A binder for the middle component of a three-component ABC system from Vibrio nigripulchritudo faces a chemically mixed site. Aliphatic and aromatic side chains, mostly on helices, lie among hydroxyls, amides and carboxylates. Covering the nonpolar groups releases ordered water, but any polar group buried with them needs a new partner. All structures and outcomes here come from a structural model and are plausible predictions, not measurements.

Target sequence: MTMTQATIVYALVSDKKLLSYLSKKGRIVRNVEQLVIDNPDSISNFSSKYISYIPVVFNAIQYLNDMDYIDLKEENLVLKKKKEIPKPSEIGKSADKYFKSSKNISNILSDNISDVFLNLRIEL

Starting binder, a 94-residue minibinder: DGKEFILYVYNAIKSGKPDYKEIKKRLKKLFKEKFKNVKLSKKTKFLVYLHLLELIFIQVEQLIKENGESEDEKKKEEKDLKKVKKFLKEEYKQ

This is the structural model for those sequences.
Amino acid sequence: MTMTQATIVYALVSDKKLLSYLSKKGRIVRNVEQLVIDNPDSISNFSSKYISYIPVVFNAIQYLNDMDYIDLKEENLVLKKKKEIPKPSEIGKSADKYFKSSKNISNILSDNISDVFLNLRIEL
Amino acid sequence: DGKEFILYVYNAIKSGKPDYKEIKKRLKKLFKEKFKNVKLSKKTKFLVYLHLLELIFIQVEQLIKENGESEDEKKKEEKDLKKVKKFLKEEYKQ
Repeated sequence: MTMTQATIVYALVSDKKLLSYLSKKGRIVRNVEQLVIDNPDSISNFSSKYISYIPVVFNAIQYLNDMDYIDLKEENLVLKKKKEIPKPSEIGKSADKYFKSSKNISNILSDNISDVFLNLRIEL
Repeated sequence: DGKEFILYVYNAIKSGKPDYKEIKKRLKKLFKEKFKNVKLSKKTKFLVYLHLLELIFIQVEQLIKENGESEDEKKKEEKDLKKVKKFLKEEYKQ
């Protein structure tokens, strides 16, 4: 997973409406275009939220790297296998939504990153 | 704002003689304006800078594809844009 992809993941899961949409049981989201079509209101303000999250995400990435939980190899985040990741039931209720949404988020990120940014209308 | 910088870079590329130092100066100004109220460590500032550069590259490349008059012109402009991006990455490491 690249650092750029991590910024998109954080912005998607930080929006309660988008997270509920992505984590709904049985829902299959094949690409970013489907996400945009089904969620026009959430996408209309996505750019400003995304930009505001950039410092937060990169501070968190740097913290995880400083604490030796991840390695930064160029643009890639690599999890160090010495750390065990708890199951959703061990973390709490909101973590369950994060795990349920992961496949749909992966599908959204499978496209070219330039196309993802254009569909999400990310502007500086 | 960010649109003004993106248009500046696009026009510099289209002119065929981009002023790399002026582009660097304007990018630093944009970075300061976007993140002036946020405390970032030196390492984190570098990562955010690289990310901002990637976002700019995507949008300038889109302008080249939308407004190029020939495939040869588009290819040359994209090649020049990559040179600018490489320059800006290398200059920040100082």

Mutations are always in the binder. Each variant is compared with the parent sequence, the best design up to that point.

## Variant 1: K34R, F35H, L47I

Binder K34 lies against target L124 and hydrogen-bonds to its backbone. F35, in a loop, covers target I54 and P55, while L47 in helix 3 meets target M3 and F58. When these mutations are applied, contact with the target should weaken. The model cannot place the variant reliably. A more polar ring at 35 may suit its nonpolar neighbors poorly, though any of the changes could be responsible.

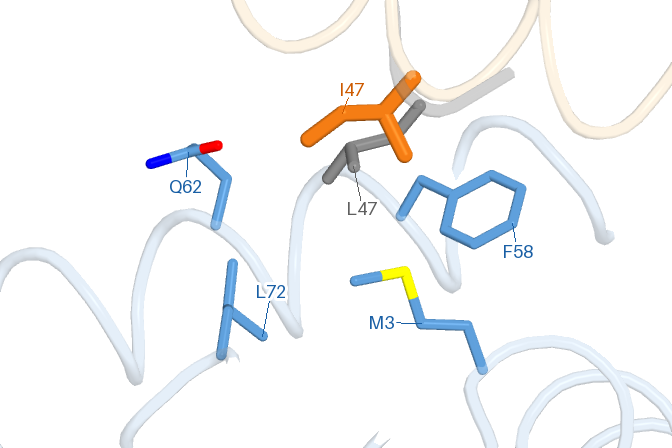
L47I near target M3, F58 and L72, with the old side chain gray, the new one orange and target residues blue. In every panel, a dashed line is a polar contact in that particular model; a bond that most other predictions lack is treated as absent in the text.

## Variant 2: K39S, S41G

In the binder's loop, K39 grazes target N59 and S41 has no lasting contact. With both shortened, the binder is expected to bind about as tightly. Their contacts remain marginal or absent, suggesting that neither side chain contributes much in this parent.

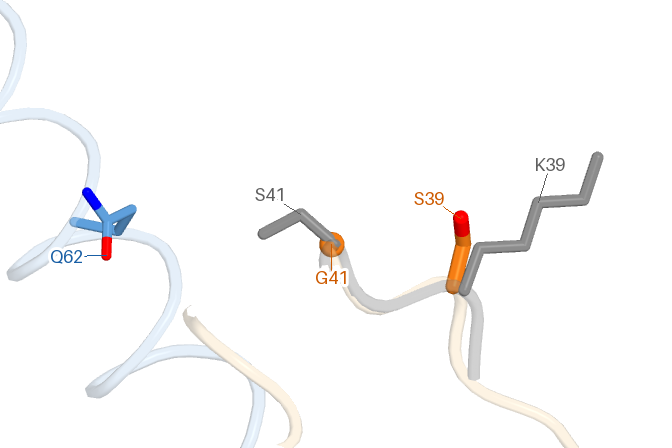
K39S and S41G beside target Q62.

## Variant 3: F35P, L55E

F35 rests on target I54 and P55, and binder L55 on target F117 and L124. The predicted effect of the pair on binding is detrimental, and no dependable complex emerges. Proline removes an aromatic surface and constrains the loop, while glutamate brings charge to a hydrophobic patch. Either could explain the loss.

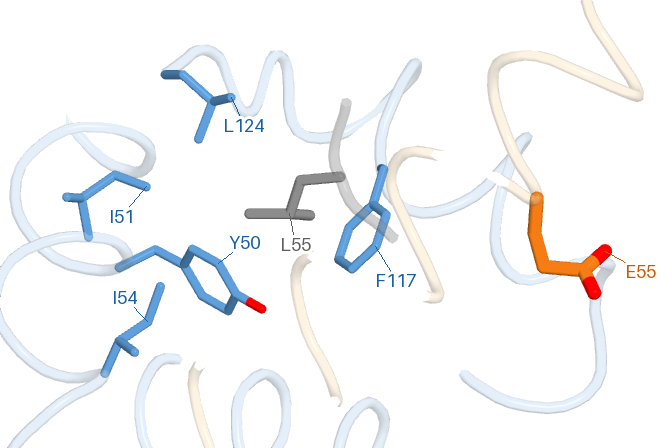
L55E, overlaid on the parent's pose, with target I54, F117 and L124.

## Variant 4: K43R, H51E

Binder K43 contacts target Q62. H51 sits against target T4, I54 and F58 and hydrogen-bonds to target Y50. As a result of these mutations, predicted affinity holds roughly steady. R43 adds a salt bridge to target D66, and E51 keeps the histidine's packing while hydrogen-bonding to target T4, T7 and Y50. The cost of taking charged groups out of water may offset the new bonds. The parent is retained.

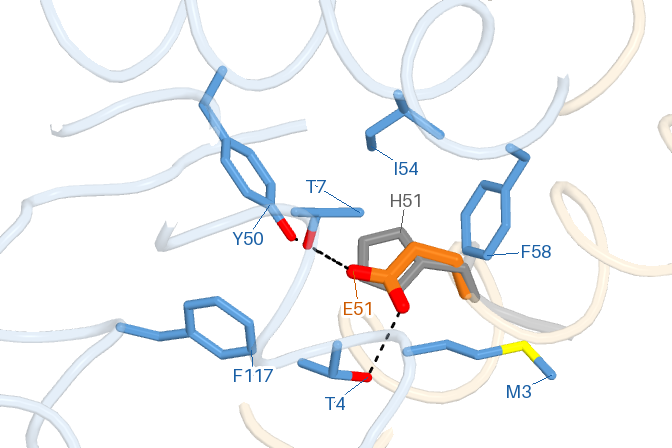
H51E among target T4, T7, Y50, I54 and F58.

## Variant 5: H51E, E73L

The same replacement of H51, beside target T4, Y50, I54 and F58, now accompanies a mutation of E73, a helix 4 residue away from the interface. Against the parent sequence, the pair is predicted to make a far better binder. Both mutations are carried forward.

E51 again accepts hydrogen bonds from the target's T4, T7 and Y50 hydroxyls, while L73 makes no steady contact. Binder K34 and F35 reach target I51, and K85 forms a salt bridge with target E75, which binder E54 no longer crowds. The K34 backbone bond and the L52 contact with target L124 are lost. Since H51E also appears in the neutral variant 4, it cannot take sole credit. L73 may act through the binder's fold, or R43 may have masked a benefit.

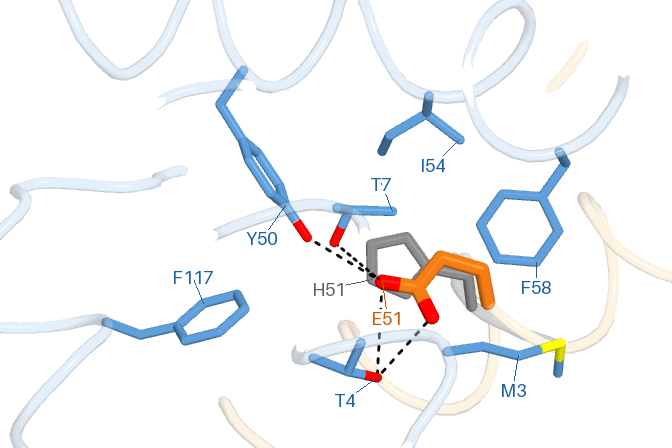
H51E with target T4, T7, Y50 and F58.

## Variant 6: L40M, L47V, E61V

Binder L40 leans on target P55, L47 on target M3 and F58, and E61 skims target N112 and S114. The computed verdict on this set is strongly destabilizing for binding, with no trustworthy pose. Valine is shorter than leucine and less favorable in a helix, so packing and fold may both suffer.

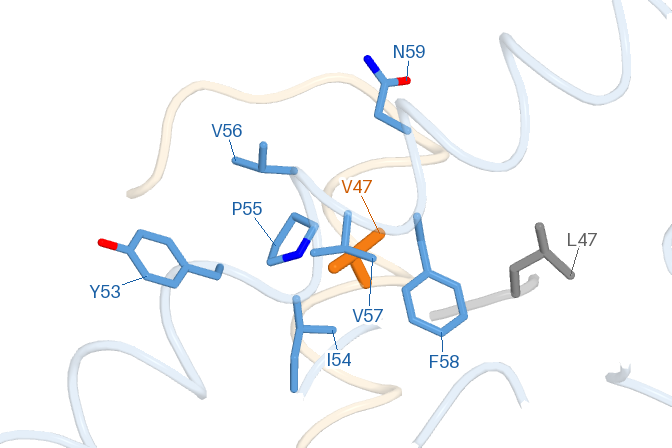
L47V, overlaid on the parent's pose, with target I54, P55, F58 and N59.

## Variant 7: L55I, Q62I

Binder L55 contacts target F117 and L124, and binder Q62 now hydrogen-bonds to the backbone of target S114. When both become isoleucine, contact with the target should strengthen. This variant becomes the parent.

I55 extends its contacts to target Y50, and I62 settles against target S114 and L118. Binder E61 and K65 also engage target S114, although E51 loses its bond to target Y50. Broader nonpolar coverage probably outweighs the lost hydrogen bonds, but the two mutations cannot be judged separately.

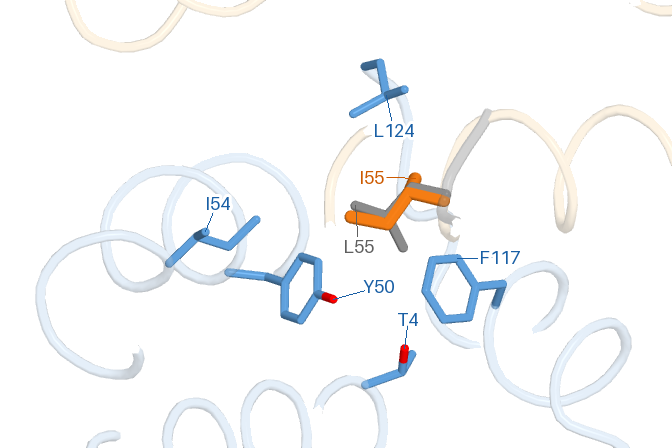
L55I beside target Y50, F117 and L124.

## Variant 8: K28E, L47W, E66Q

L47 touches target M3, F58 and L72. Binder K28 has no stable target contact, and E66 only brushes target L118. With these mutations, the binder is expected to bind more tightly, and all three pass into the parent.

W47 lies against target F58 and L72, giving up M3, and binder E51 gains packing with target T7. The broad indole plausibly covers this hydrophobic surface better than leucine. E28 and Q66 add no contacts, though their altered charges could matter indirectly.

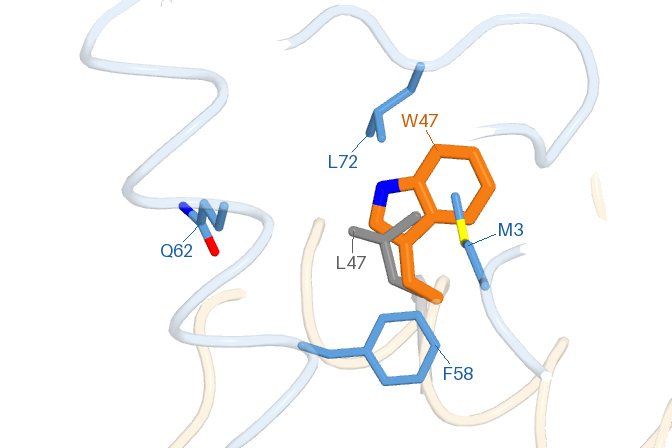
L47W with target M3, F58 and L72.

## Variant 9: T44V, E51K

Binder T44 rests on target F58 and N59 and hydrogen-bonds to target Q62. E51 bonds to target T4 and lies against target T7 and F58. The modelled effect of these mutations on binding is detrimental.

V44 preserves threonine's shape but cannot make its hydrogen bond. K51 still bonds to target T4, yet trades T7 for I54. Binder F35, V38 and I55 lose contact with target I54, P55 and Y50, respectively. The missing hydroxyl or the longer, positive side chain may unsettle the fit.

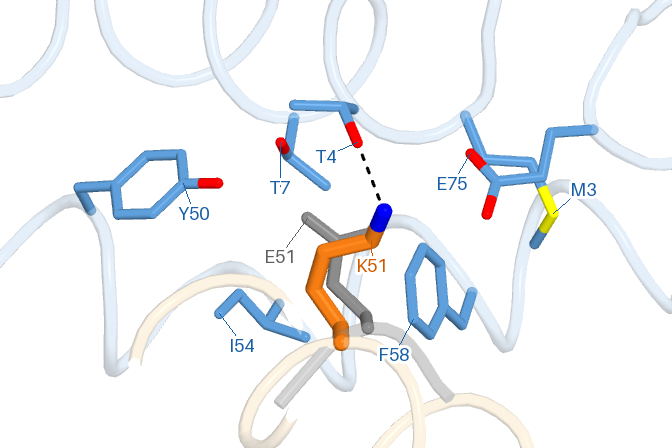
E51K among target T4, T7, I54 and F58.

## Variant 10: K39R, L52K, I62L

Binder K39 and L52 make glancing contact with target N59 and L124, respectively, while I62 sits against target S114 and L118. As a result of the three mutations, predicted affinity falls sharply, and the binding mode becomes uncertain. The original contacts offer little explanation. Lysine at 52 might disrupt the binder's own hydrophobic packing.

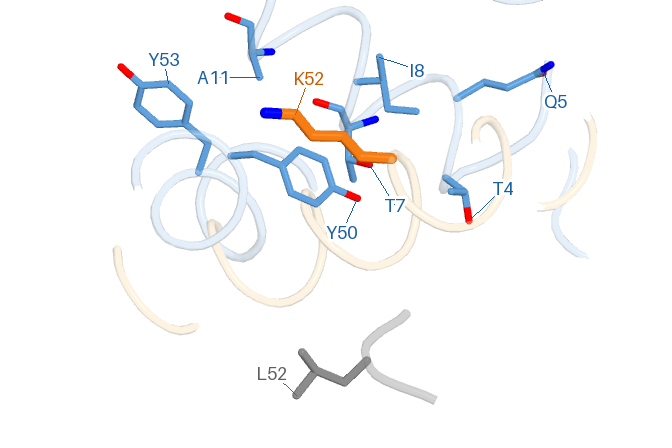
L52K, overlaid on the parent's pose, with target T4, T7, I8 and Y50.

## Variant 11: F35L, L40Y, E54Q

F35 spans target I51, I54 and P55, and L40 also touches target P55. Binder E54 again lies near the like charge of target E75. Against the parent sequence, this combination is predicted to give a much poorer binder, with no well-defined complex. Removing the repulsion should help, so the likelier problem is the loop, where one side chain shrinks and another grows around the same proline.

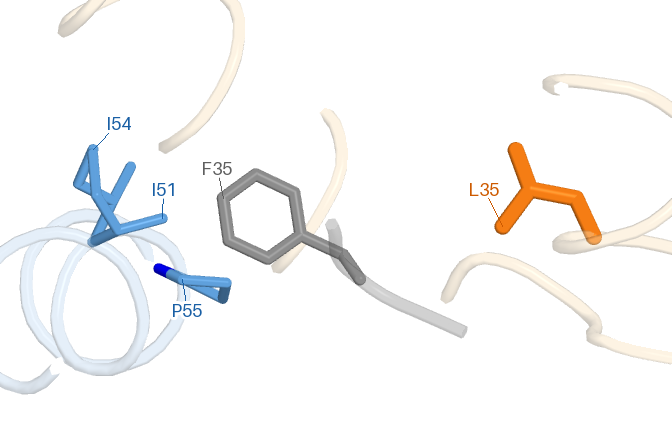
F35L, overlaid on the parent's pose, with target I51, I54 and P55.

## Variant 12: E51Q, E61H

E51 hydrogen-bonds to target T4 and touches target T7 and F58, while E61 rests against target S114. The computed verdict on the pair is roughly neutral for binding. Q51 bonds to target T4 and Y50 and adds packing with target I54, whereas H61 scarcely reaches target S114. Glutamine shares glutamate's length and can accept hydrogen bonds, so position 51 may not need a charge. The parent stands.

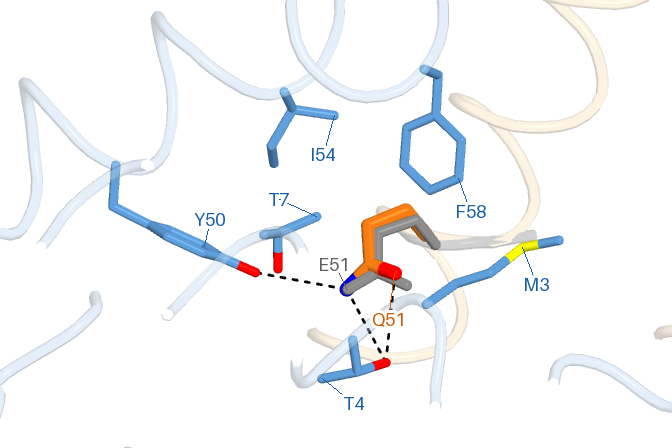
E51Q with target T4, T7, Y50 and I54.

## Variant 13: S41L, E61D

In this parent, S41 hydrogen-bonds to target Q62, and E61 contacts target S114. When these mutations are applied, contact with the target should weaken greatly. L41 still bonds to target Q62 through its backbone, and D61 hydrogen-bonds to target S114, so the contacts do not explain so large a loss. Aspartate's low helix propensity or the missing serine hydroxyl may contribute.

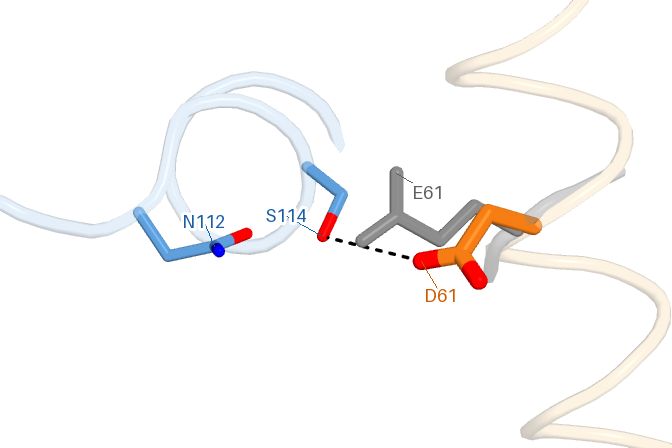
E61D near target N112 and S114.

## Variant 14: L30M, F35E

Binder L30, in helix 2, touches target L124, and F35 covers target I51, I54 and P55. With both replaced, the binder is expected to bind far less tightly. The model finds no convincing arrangement. A carboxylate on that nonpolar patch is the likelier cause, although the flexible methionine could share responsibility.

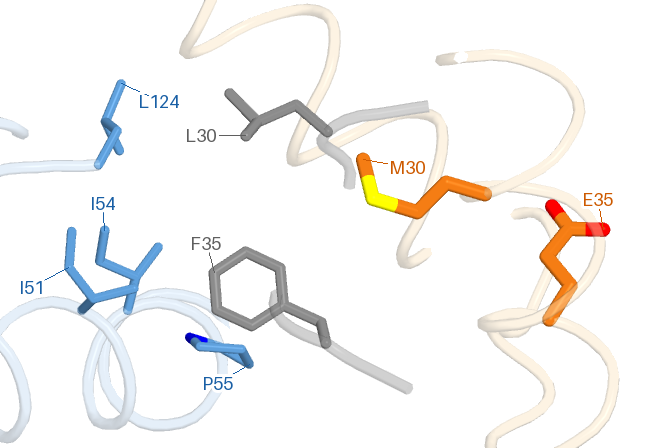
F35E and L30M, overlaid on the parent's pose, with target I51, I54, P55 and L124.

## Variant 15: L50T, E51D, K85F

Binder L50 has no persistent target contact, E51 engages target T4, T7 and F58, and K85 forms a salt bridge with target E75. The predicted effect of these mutations on binding is strongly detrimental.

T50 just reaches target E75, while F85 leaves it. The shorter D51 bonds to target T4 and Y50 but no longer lies against T4 or T7. Binder K34 and F35 lose target I51 and I54, respectively. New contacts with target I122 and E123 apparently cannot offset the missing salt bridge and lost packing.

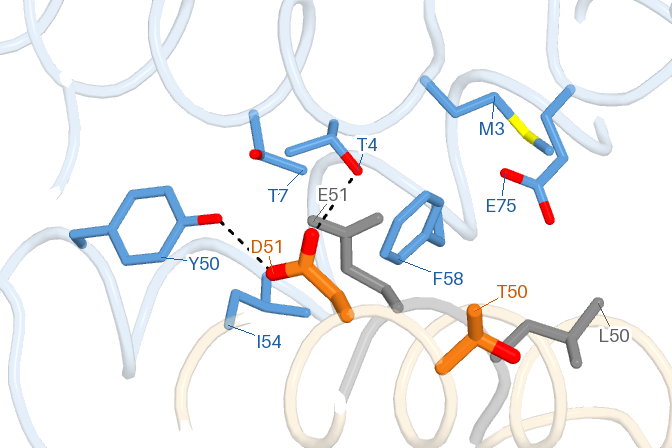
E51D and L50T with target T4, T7, Y50 and E75.

## Variant 16: E51I, I56L, E61K

E51 hydrogen-bonds to target T4, binder I56 meets target L124, and E61 meets target S114. As a result of these mutations, predicted affinity drops steeply.

I51 on the binder fits against target T4, T7, I54 and F58 but offers the hydroxyls no partner, which may be costly. L56 keeps its contact, and K61 only grazes target S114. Binder K34 and F35 again lose target I51 and I54, and a new salt bridge from K89 to target E75 does not rescue the variant.

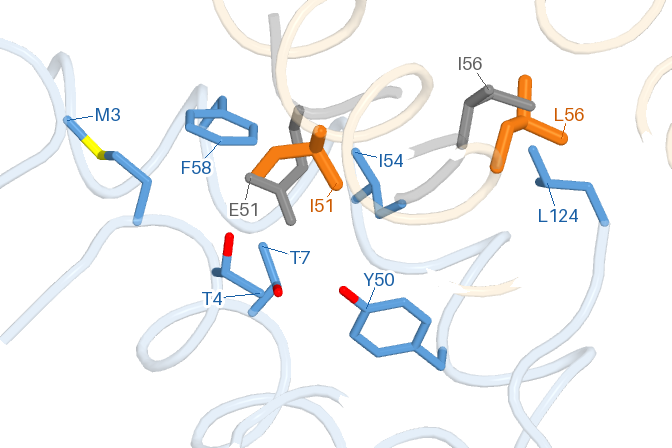
E51I and I56L with target T4, T7, F58 and L124.

## Variant 17: T44D, E54R, K65M

T44 contacts target F58, N59 and Q62, and binder E54 sits near target E75. K65 hydrogen-bonds to target S114 and pairs with target D115. Against the parent sequence, these mutations are predicted to leave a far poorer binder.

The binder shifts position. D44 retains only a faint contact with target Q62, and R54 brushes target T4 without pairing with E75. M65 touches target S114 but makes neither of lysine's polar bonds. Binder V48 and E51 also lose packing, so the damage probably extends along helix 3.

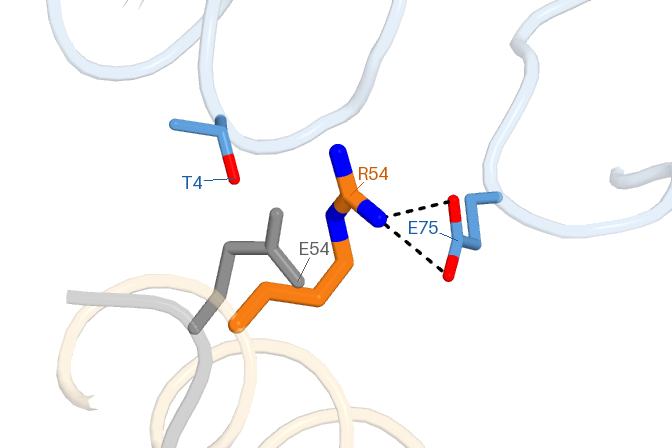
E54R with target T4 and E75.

## Variant 18: S41W, K43R

S41 hydrogen-bonds to target Q62, while binder K43 lightly contacts target N65. The computed verdict on this pair is strongly destabilizing for binding, and the complex cannot be modelled with confidence. K43R appears harmless in variant 4, albeit in an earlier parent, so tryptophan is the main suspect. Bulk may be the problem at 41, since the glycine variant is neutral and the leucine variant also fares badly.

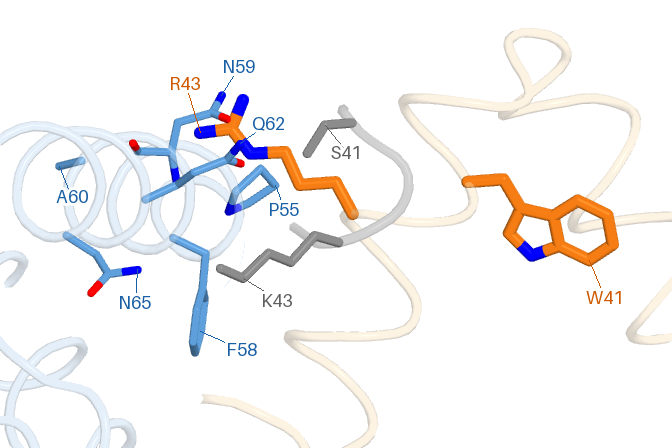
K43R and S41W, overlaid on the parent's pose, with target N59, Q62 and N65.

## The resulting design

The best design is variant 8, which carries K28E, L47W, H51E, L55I, Q62I, E66Q and E73L. It is predicted to bind far better than the starting binder, and its interface is modelled with confidence.

Final sequence: DGKEFILYVYNAIKSGKPDYKEIKKRLEKLFKEKFKNVKLSKKTKFWVYLELLEIIFIQVEILIKQNGESEDLKKKEEKDLKKVKKFLKEEYKQ

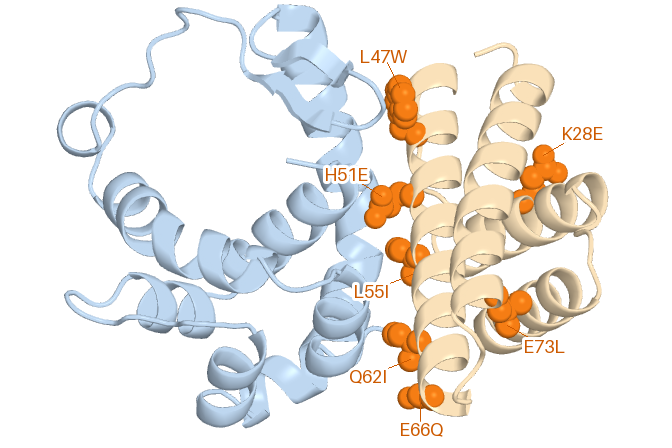
The final complex, with the target pale blue, the binder pale orange and side chains that differ from the start as orange spheres.

The predictions favor hydrophobic coverage of the target's nonpolar patches. Binder F35, V38 and L40 gather around target P55, with F35 also covering target I51 and I54. W47 and V48 meet target F58. Binder I55, I56, I58 and I62 cover the surface formed by target F117, L118 and L124, joined by L30 and K34 at L124.

Between and around these patches, the predictions favor matched polar groups: glutamate or glutamine at binder position 51 for target T4, small hydroxyl side chains at 41 and 44 for target Q62, and lysines at 65 and 85 for target D115 and E75.

They argue against replacing F35, adding bulk at 41, putting charge at 52 or 55, removing those salt bridges, or making position 51 shorter, positive or purely hydrophobic. Each warning rests on variants with several mutations, so it is less certain than the overall pattern of close nonpolar packing with partners for nearby polar groups.